The surface our binder covers is built around a strand, with a short helix just before it and a loop lying alongside. It belongs to a SPOR domain-containing protein from Roseococcus sp. SYP-B2431, and the binder is a nanobody.

Here is the target: MHRIFLSAMLLLPAAGLAQAQTAVDCAGVLDIGNWSSELSRGYYTNRVDLRNLGQARISVTHSYRGAGAIISPPVVIAPGGFARRELARTQARQAAVALQSATTLTCTAQG

And here is the starting nanobody: QVQLQESGGGLEQAGDSLRLSCAASGLTFSLSAMGWFRQAPGKEREFVAYITAGDGSTYYTNSVKGRFTISRDNAKNTVYLQMNSLKPEDTAVYYCARRSRYGRLRQPSSYDYWGQGTQVTVSS

Co-folded model of the target and the binder:
């Protein structure tokens, strides 16, 4: 009973102190490129490279419109940091412009 | 309906300073990353300077580092390029641009809105 009370108090303050997040335009804070579609083990692995240009940590989620989409947790990129994201596994090679058009990035700045 | 308008260009002598302005309308300026590019006669448009949305982190091409400063005033929807220690090699039409495409910050193809440009001429 008292351990549940202490846990509830600790969880509540920690949850209330959850990291502040502000929606930002990914194109405004990331360097984005190196769109690739590479054959590996019977399918094409489709990727993009991201670099954080700002001084805040950036949490990034992607959405790929098409068959073979990979659903991944957000990645947190430190200032100046780099991440490579797998977007999809497809049966045919995807041109870079097609990957770009099919991909939506969602960014939040973590305070 | 996004419009970008550069101003402040002119004829200067080597060693002089000049401040360019770019007024923006029809966009959420504080959320936009902005860049300056320049194009000399007979050459391709080249990257000069970039400022991020949010924290205003800045990036420059090597030939202008230490001489040029990009800044922004979100209350006035304006981005600036302070150009000090001007050289004849800085002679070009200067364009401001708004980045909104996924791409490299130094690549013109990452920018979807451009001003009409302002001429800067530097004589020796």
């Amino acid at each position: 009973m008292h351990r549940i009370f202490l846990s509830a108090m600790l969880l509540l303050p920690a949850a209330g102190l959850a990291q502040a997040q502000t929606a930002v335009d990914c194109a405004g804070v990331l360097d984005i490129g190196n769109w690739s579609s590479e054959l590996s083990r019977g399918y094409y692995t489709n990727r993009v490279d991201l670099r954080n240009l700002g001084q805040a940590r950036i949490s990034v989620t992607h959405s790929y419109r098409g068959a073979g989409a990979i659903i991944s947790p957000p990645v947190v990129i430190a200032p100046g940091g780099f991440a490579r994201r797998e977007l999809a596994r497809t049966q045919a090679r995807q041109a870079a412009v097609a990957l770009q058009s099919a991909t939506t990035l969602t960014c939040t700045a973590q305070g | 309906q996004v419009q970008l308008q550069e101003s402040g260009g002119g004829l200067e002598q080597a060693g002089d300073s000049l401040r360019l302005s770019c007024a923006a309308s029809g966009l959420t300026f504080s959320l936009s990353a902005m860049g300056w590019f320049r194009q000399a006669p007979g050459k391709e448009r080249e990257f000069v300077a970039y400022i991020t949305a949010g924290d205003g982190s800045t990036y420059y091409t090597n030939s202008v580092k230490g001489r040029f400063t990009i800044s922004r005033d979100n209350a006035k929807n304006t981005v600036y390029l302070q150009m000090n220690s001007l050289k004849p090699e800085d002679t070009a039409v200067y364009y401001c641009a708004r980045r909104s495409r996924y791409g490299r910050l130094r690549q013109p193809s990452s920018y979807d809105y451009w001003g009409q440009g302002t001429q800067v001429t530097v004589s020796s």

Numbering runs sequentially along each chain, with no antibody scheme. The structures and binding changes we discuss are computed predictions, and none has been measured.

The nanobody's CDR3 lies along target residues Leu30 to Gly33. CDR1 and CDR2 meet the helix at target Gly28, and CDR2 also covers the loop from target Leu53 to Gln55. Mutations are always in the nanobody, and each candidate is built on the running best and compared with it.

We begin with Tyr59Ile, in CDR2. The tyrosine rests against target Leu53 and hydrogen-bonds to its backbone. The mutation is predicted to destabilize the complex greatly. Isoleucine keeps the nonpolar contact but cannot make the hydrogen bond, and a few new contacts elsewhere do not compensate. The hydroxyl probably helps anchor this loop.

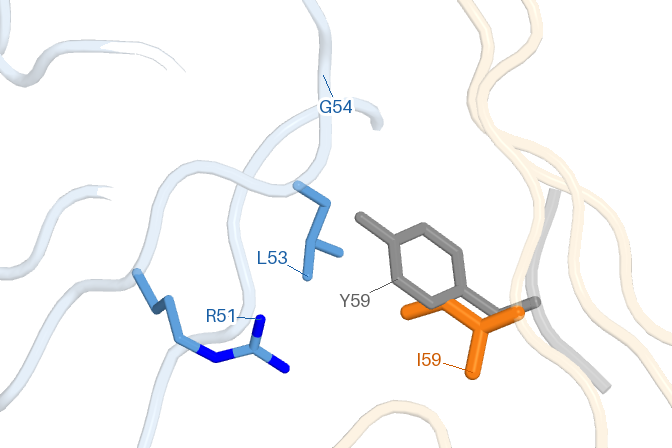
Tyr59Ile near target Arg51, Leu53 and Gly54, with the old side chain gray, the new one orange and the target's residues blue. Only one of the repeated predictions is pictured each time, with dashes for its possible hydrogen bonds; only those that persist from model to model count as bonds in the text.

Now take Arg104Tyr, in CDR3. The arginine forms a salt bridge with target Asp31, touches Gly33 and pairs backbone to backbone with Ile32. This candidate is expected to enhance affinity, and it becomes the running best. The tyrosine lies over target Asp31 and Gly33 and hydrogen-bonds to the backbone of Asn34, while nanobody Arg99 takes up the salt bridge. The ring seems to cover the strand well without leaving the aspartate unpaired.

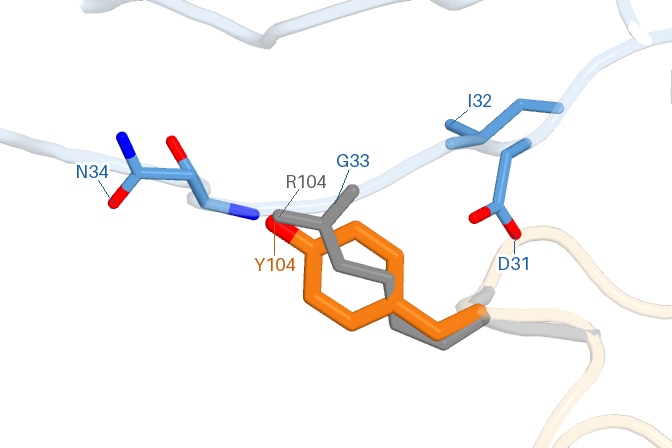
Arg104Tyr beside target Asp31, Ile32, Gly33 and Asn34.

Arg99Leu replaces that CDR3 arginine, which also touches target Ala27 and hydrogen-bonds to the backbones of Ala27 and Leu30. A large loss of affinity is expected. The model cannot place this nanobody reliably, plausibly because leucine offers neither the charge nor the side-chain hydrogen bonds.

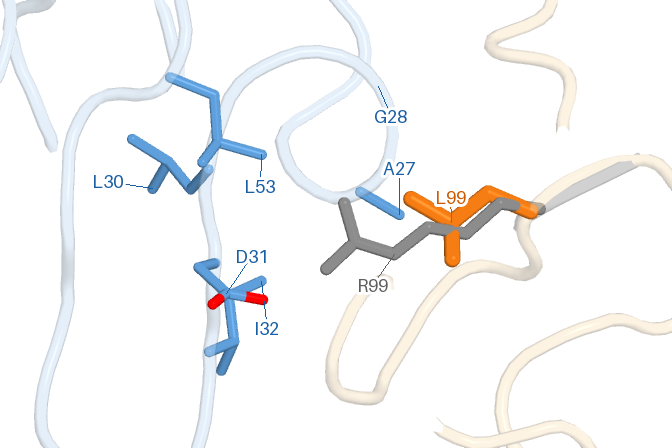
Arg99Leu, overlaid on the earlier design's pose, near target Ala27, Leu30 and Asp31.

The next candidate combines Thr52Ser, Tyr59Phe and Tyr104Ile. Thr52 and Tyr59 both contact target Leu53, and Tyr104 spans target Asp31, Gly33 and Asn34. Together the mutations are predicted to destabilize the complex severely. No dependable binding geometry emerges. Both tyrosine hydroxyls are gone and position 52 is smaller, but we cannot separate these effects.

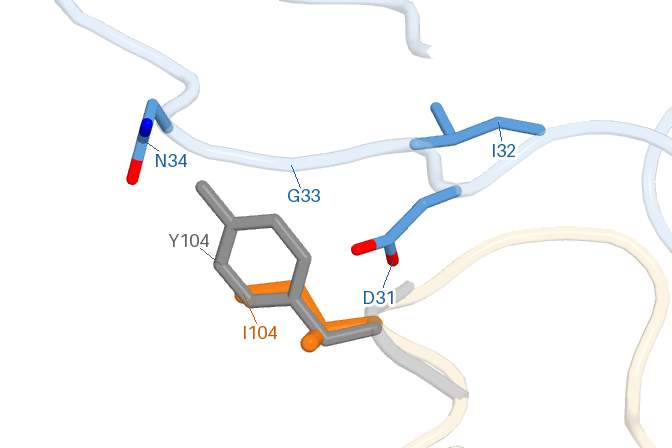
Tyr104Ile beside target Asp31, Ile32, Gly33 and Asn34.

What about Tyr102Phe? This CDR3 tyrosine sits against target Ile32, Trp35, Gln100, Thr104 and Leu105, with hydrogen bonds to Gln100 and the Leu105 backbone. Affinity is expected to stay about the same, so we keep the tyrosine. Phenylalanine still meets target Ile32, Trp35 and Gln100, and nanobody Arg101 gains a hydrogen bond to the target Thr103 backbone. The ring appears to matter more here than its hydroxyl.

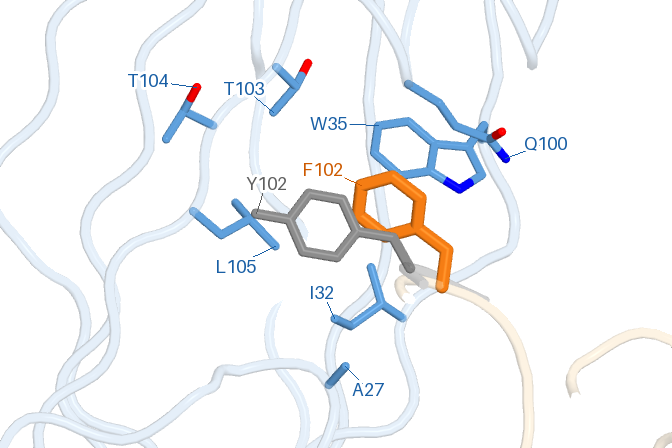
Tyr102Phe among target Ile32, Trp35, Gln100 and Leu105.

Consider Tyr59Phe, Ser100Arg and Tyr104Phe together. The tyrosines hydrogen-bond to the target backbone at Leu53 and Asn34 respectively, while Ser100, in CDR3, only grazes target Ala27. This combination is expected to reduce affinity sharply. Both rings stay in contact but lose their hydrogen bonds, and the arginine adds no real contact. The missing hydroxyls are a reasonable suspect, though no mutation is isolated.

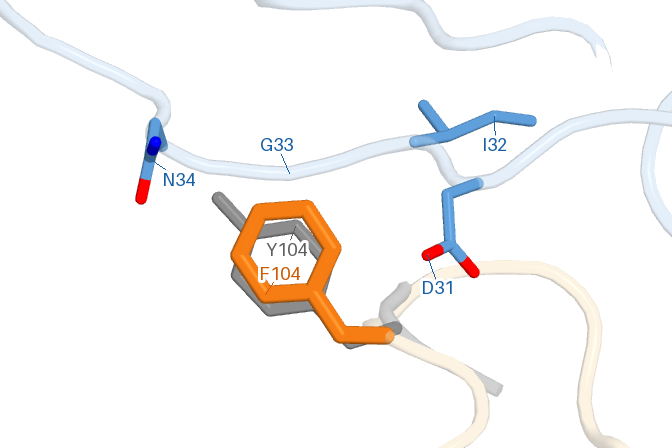
Tyr104Phe against target Asp31, Gly33 and Asn34.

With Arg99Ser, we put a small polar residue in place of the arginine that engages target Ala27, Leu30 and Asp31. The complex is predicted to be strongly destabilized, and the nanobody's placement becomes uncertain. Taken with the leucine result, this suggests that the site needs arginine's reach and charge.

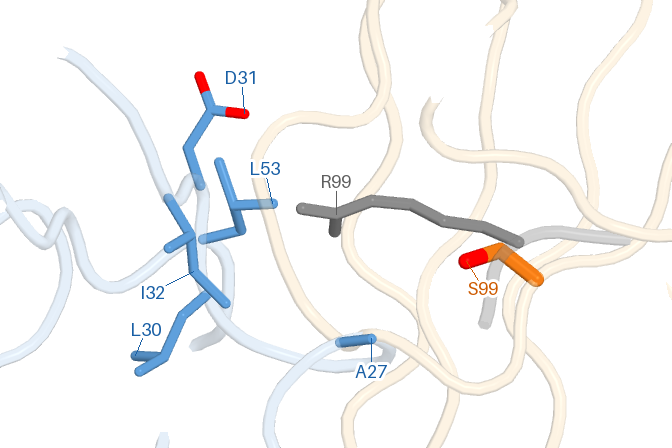
Arg99Ser, overlaid on the earlier design's pose, near target Ala27, Leu30 and Asp31.

Gly103Met adds a side chain where CDR3 pairs its backbone with that of target Ile32. Here the model expects a steep reduction in affinity and finds no convincing arrangement. Glycine probably permits a close approach, or a backbone shape, that a larger residue cannot.

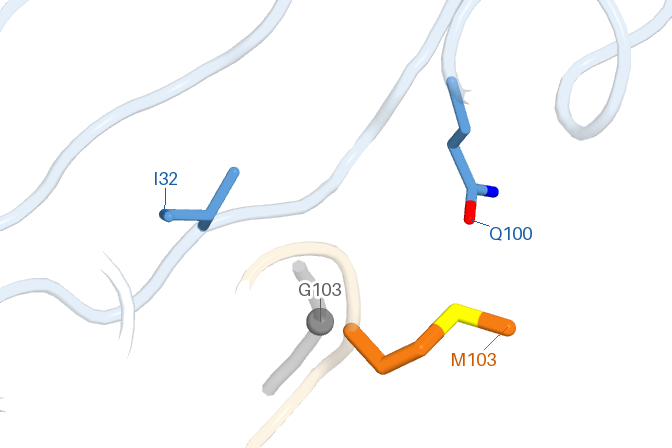
Gly103Met near target Ile32 and Gln100.

Back in CDR2, Tyr50Leu changes a ring that leans on target Leu53. The mutation is predicted to stabilize the complex, and we carry it forward. Yet the leucine makes no persistent contact with the target, so the contacts do not explain the gain.

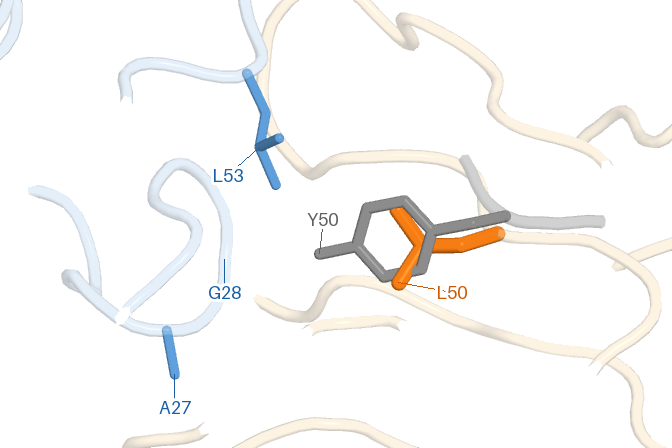
Tyr50Leu near target Ala27, Gly28 and Leu53.

Next come Thr52Lys, Gly103Leu and Tyr104Arg. Thr52 touches target Leu53, Gly103 pairs with target Ile32, and Tyr104 now runs along target Asp31 to Asn34. Affinity is expected to fall a long way, and the model settles on no clear pose. Filling position 103 may be enough to explain this, although giving up Tyr104 and adding the lysine could contribute.

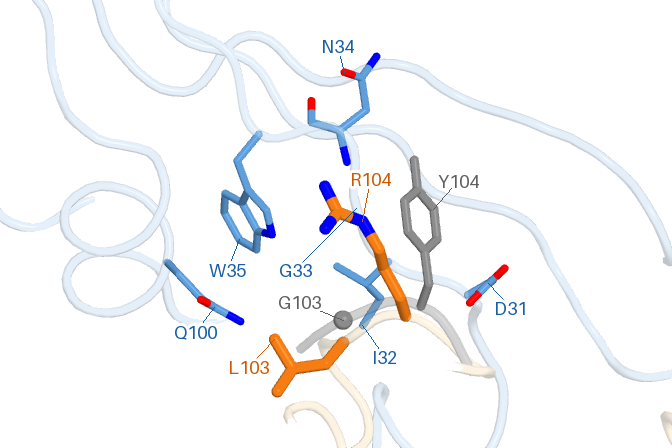
Tyr104Arg and Gly103Leu, overlaid on the earlier design's pose, along target Asp31 to Trp35.

Ala33Ile, Ala53Tyr and Arg99Leu all face the helix. The alanines, in CDR1 and CDR2, sit against target Gly28, with Ala53 also bonded to its backbone, and Arg99 bridges target Ala27, Leu30 and Asp31. The prediction is a heavily destabilized complex, with no trustworthy structure to inspect. Arg99Leu is already costly alone, so we learn little about the alanines.

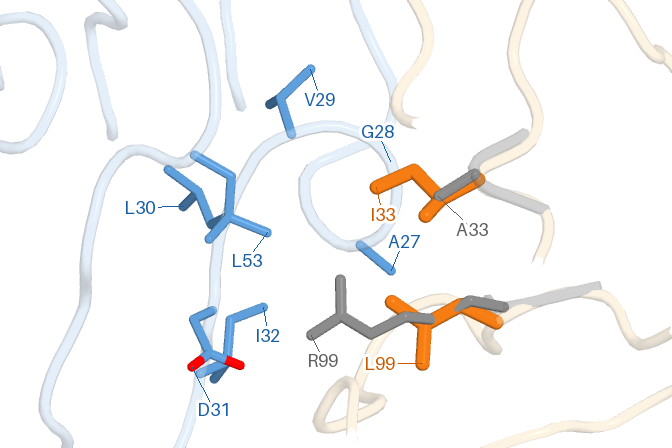
Arg99Leu and Ala33Ile, overlaid on the earlier design's pose, near target Ala27, Gly28 and Asp31.

Another candidate carries Tyr59Asp, Tyr102Met and Leu105Phe. Tyr59 holds target Leu53, and Tyr102 lies against target Ile32 and Trp35. The nanobody's Leu105, in CDR3, touches target Leu53 and Asp31, bonding to the latter through its own backbone. These changes are expected to reduce affinity substantially. The docking is unresolved, perhaps because rings disappear on both sides of the interface, but we cannot apportion the loss.

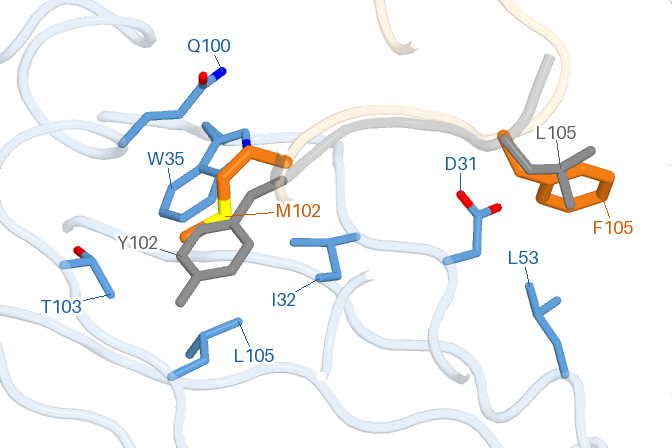
Tyr102Met and Leu105Phe near target Asp31, Ile32, Trp35 and Leu53.

Now we try Tyr59Met, Tyr102Ile and Gly103Asn, at the residues that meet target Leu53, the Ile32 and Trp35 patch, and the Ile32 backbone respectively. The set is predicted to destabilize the complex profoundly, leaving its geometry in doubt. Positions 59 and 103 are each sensitive alone, so either might account for it.

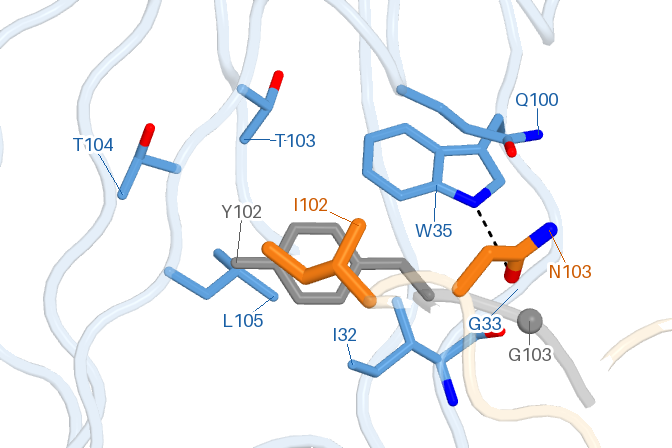
Tyr102Ile and Gly103Asn near target Ile32, Gly33, Trp35 and Gln100.

Ala33His enlarges the CDR1 residue that rests on target Gly28. For this one, much lower affinity is expected. The histidine actually gains contacts, touching target Ala27 and Asp25 and hydrogen-bonding to the latter. But nanobody Ala53 loses its hold on target Gly28, and nanobody Thr52 leaves target Leu53. The larger side chain apparently props CDR2 away from the surface.

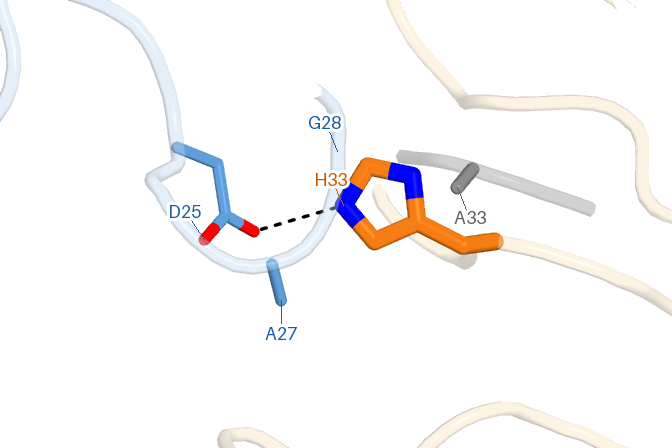
Ala33His beside target Asp25, Ala27 and Gly28.

Ser100Gly removes the side chain that just brushes target Ala27. It is predicted to stabilize the complex and gives us a new running best. Glycine makes hardly any contact either, but its neighbors adjust. Arg101 and Tyr102 now hydrogen-bond to the target Thr103 backbone, while Arg99 loses its bond to target Ala27 and Tyr102 its bonds to target Gln100 and Leu105. Glycine may let CDR3 settle more comfortably, though the contacts alone show no clear advantage.

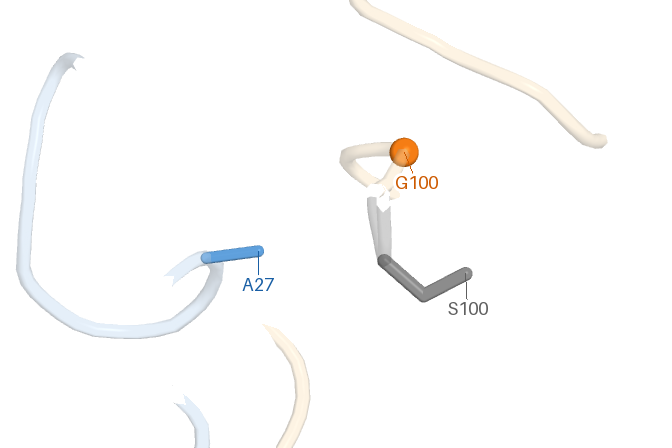
Ser100Gly next to target Ala27.

Here are Leu50Ile, Tyr102Ile and Leu105Ile together. Leu50 scarcely reaches target Leu53, Tyr102 covers target Ile32, Trp35 and Gln100, and nanobody Leu105 touches target Asp31 and Leu53. We get a large predicted reduction in affinity. Ile50 has no lasting contact, Ile102 stays on its patch without the bond to target Thr103, and Ile105 no longer meets target Leu53. Arg99 also loses its salt bridge. The branched side chains may distort CDR3, but none can be singled out.

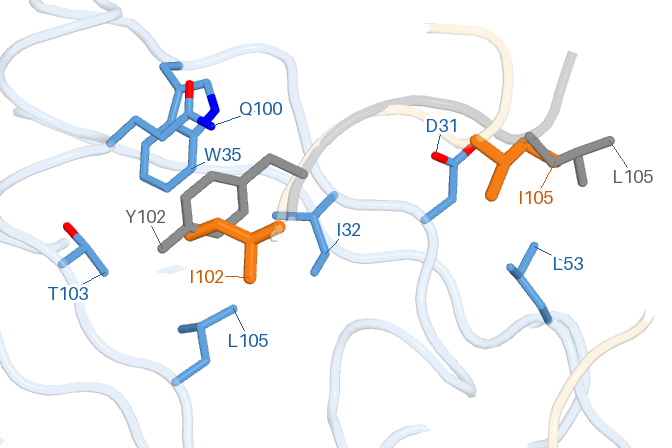
Tyr102Ile and Leu105Ile near target Asp31, Ile32, Trp35 and Leu53.

Asp55Ser alters a CDR2 residue that touches target Gly54 and Gln55 and hydrogen-bonds to the backbones of Gln55 and Ala56. The predicted stability of the complex is essentially unchanged, and the aspartate stays. The serine drops those contacts, while nanobody Ser57 gains a hydrogen bond to the target Leu53 backbone. That exchange may explain the tolerance.

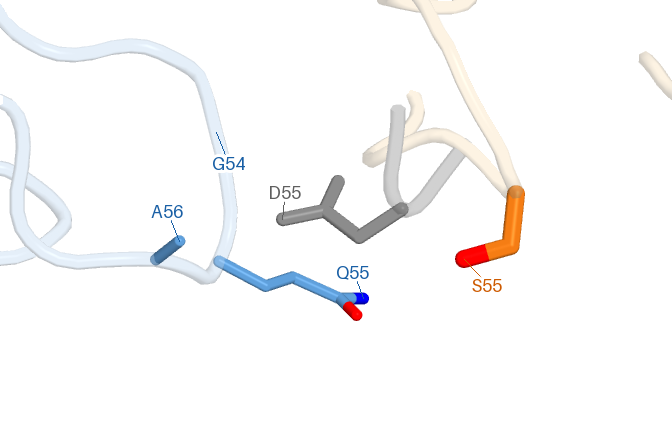
Asp55Ser near target Gly54, Gln55 and Ala56.

Within CDR3, take Arg101Pro, Gly103Arg and Leu105His. These positions hydrogen-bond to target Thr103, Ile32 and Asp31 respectively, and the leucine also touches target Leu53. A major destabilization of the complex is predicted, and no well-defined pose remains. Replacing Gly103 is again a likely cause, and proline could further constrain the loop.

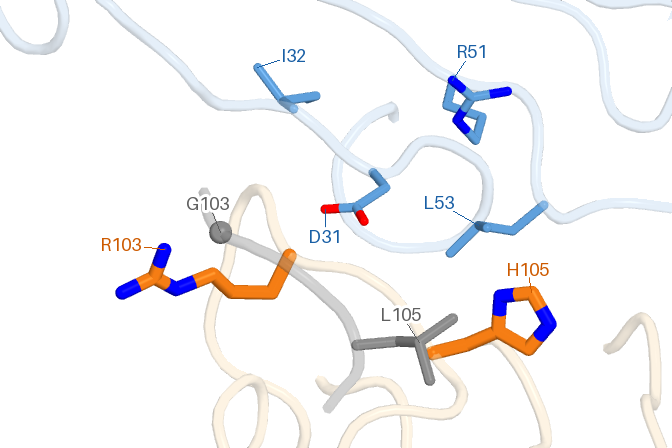
Gly103Arg and Leu105His near target Asp31, Ile32, Arg51 and Leu53.

We turn to Leu50Tyr, Gly54Leu and Leu105Tyr. Leu50 has only a glancing contact with target Leu53, the nanobody's Gly54 in CDR2 has no regular partner, and its Leu105 meets target Asp31 and Leu53. This candidate is expected to enhance affinity and takes over as the running best. Both tyrosines lie against target Leu53, Tyr105 keeps the backbone bond to target Asp31, and Leu54 reaches target Val24 and Val29. The added nonpolar contact is a plausible reason, but the credit belongs to the set, especially since leucine was earlier favored at position 50.

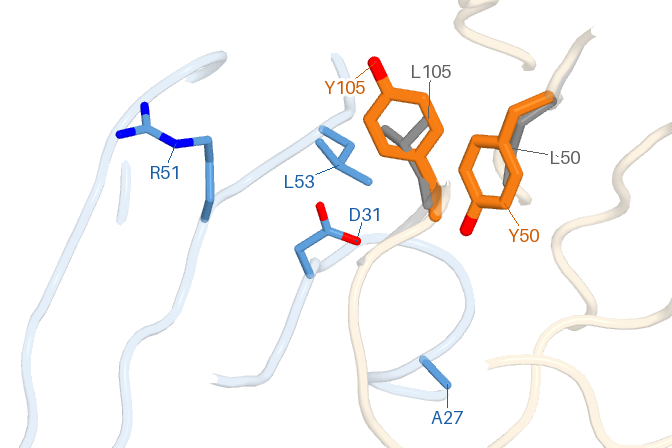
Leu105Tyr and Leu50Tyr near target Ala27, Asp31, Arg51 and Leu53.

That candidate is our overall best. It carries Gly54Leu, Ser100Gly, Arg104Tyr and Leu105Tyr, with position 50 back at tyrosine. Its interface is modelled with confidence, and its predicted binding is far stronger than that of the starting nanobody.

Its sequence is: QVQLQESGGGLEQAGDSLRLSCAASGLTFSLSAMGWFRQAPGKEREFVAYITALDGSTYYTNSVKGRFTISRDNAKNTVYLQMNSLKPEDTAVYYCARRGRYGYYRQPSSYDYWGQGTQVTVSS

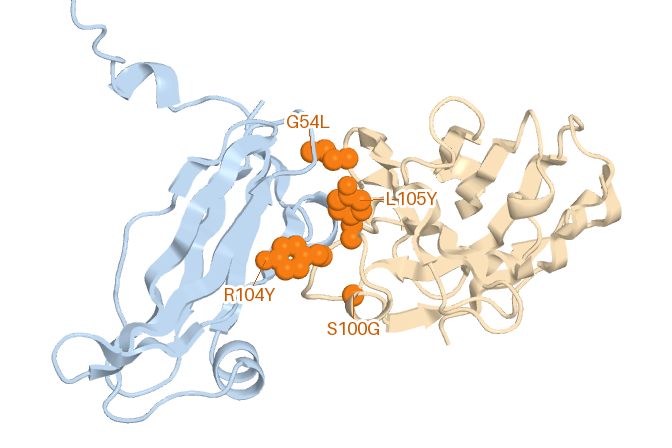
The final complex, with the target pale blue, the binder pale orange and the side chains that differ from the start as orange spheres.

So what does this target want? Along its strand, the predictions favor arginine at nanobody position 99 to pair with target Asp31, and glycine at 103 against the target Ile32 backbone. They favor an aromatic ring at 102, on target Ile32 and Trp35, and tyrosine at 104, reaching target Asn34. Glycine is preferred to serine at 100.

At the helix, they favor keeping alanine at 33, with nanobody Ala53 beside it on target Gly28. Around target Leu53, they favor tyrosine at 59, probably for its hydroxyl. Tyrosines at 50 and 105, with leucine at 54 on the target's valines, are favored as a group, while position 55 accepts aspartate or serine.

The changes to avoid, by these predictions, are replacing Arg99 or Tyr59, giving position 103 a bulky side chain, and crowding position 33, where new contacts appear to come at the expense of the surrounding fit.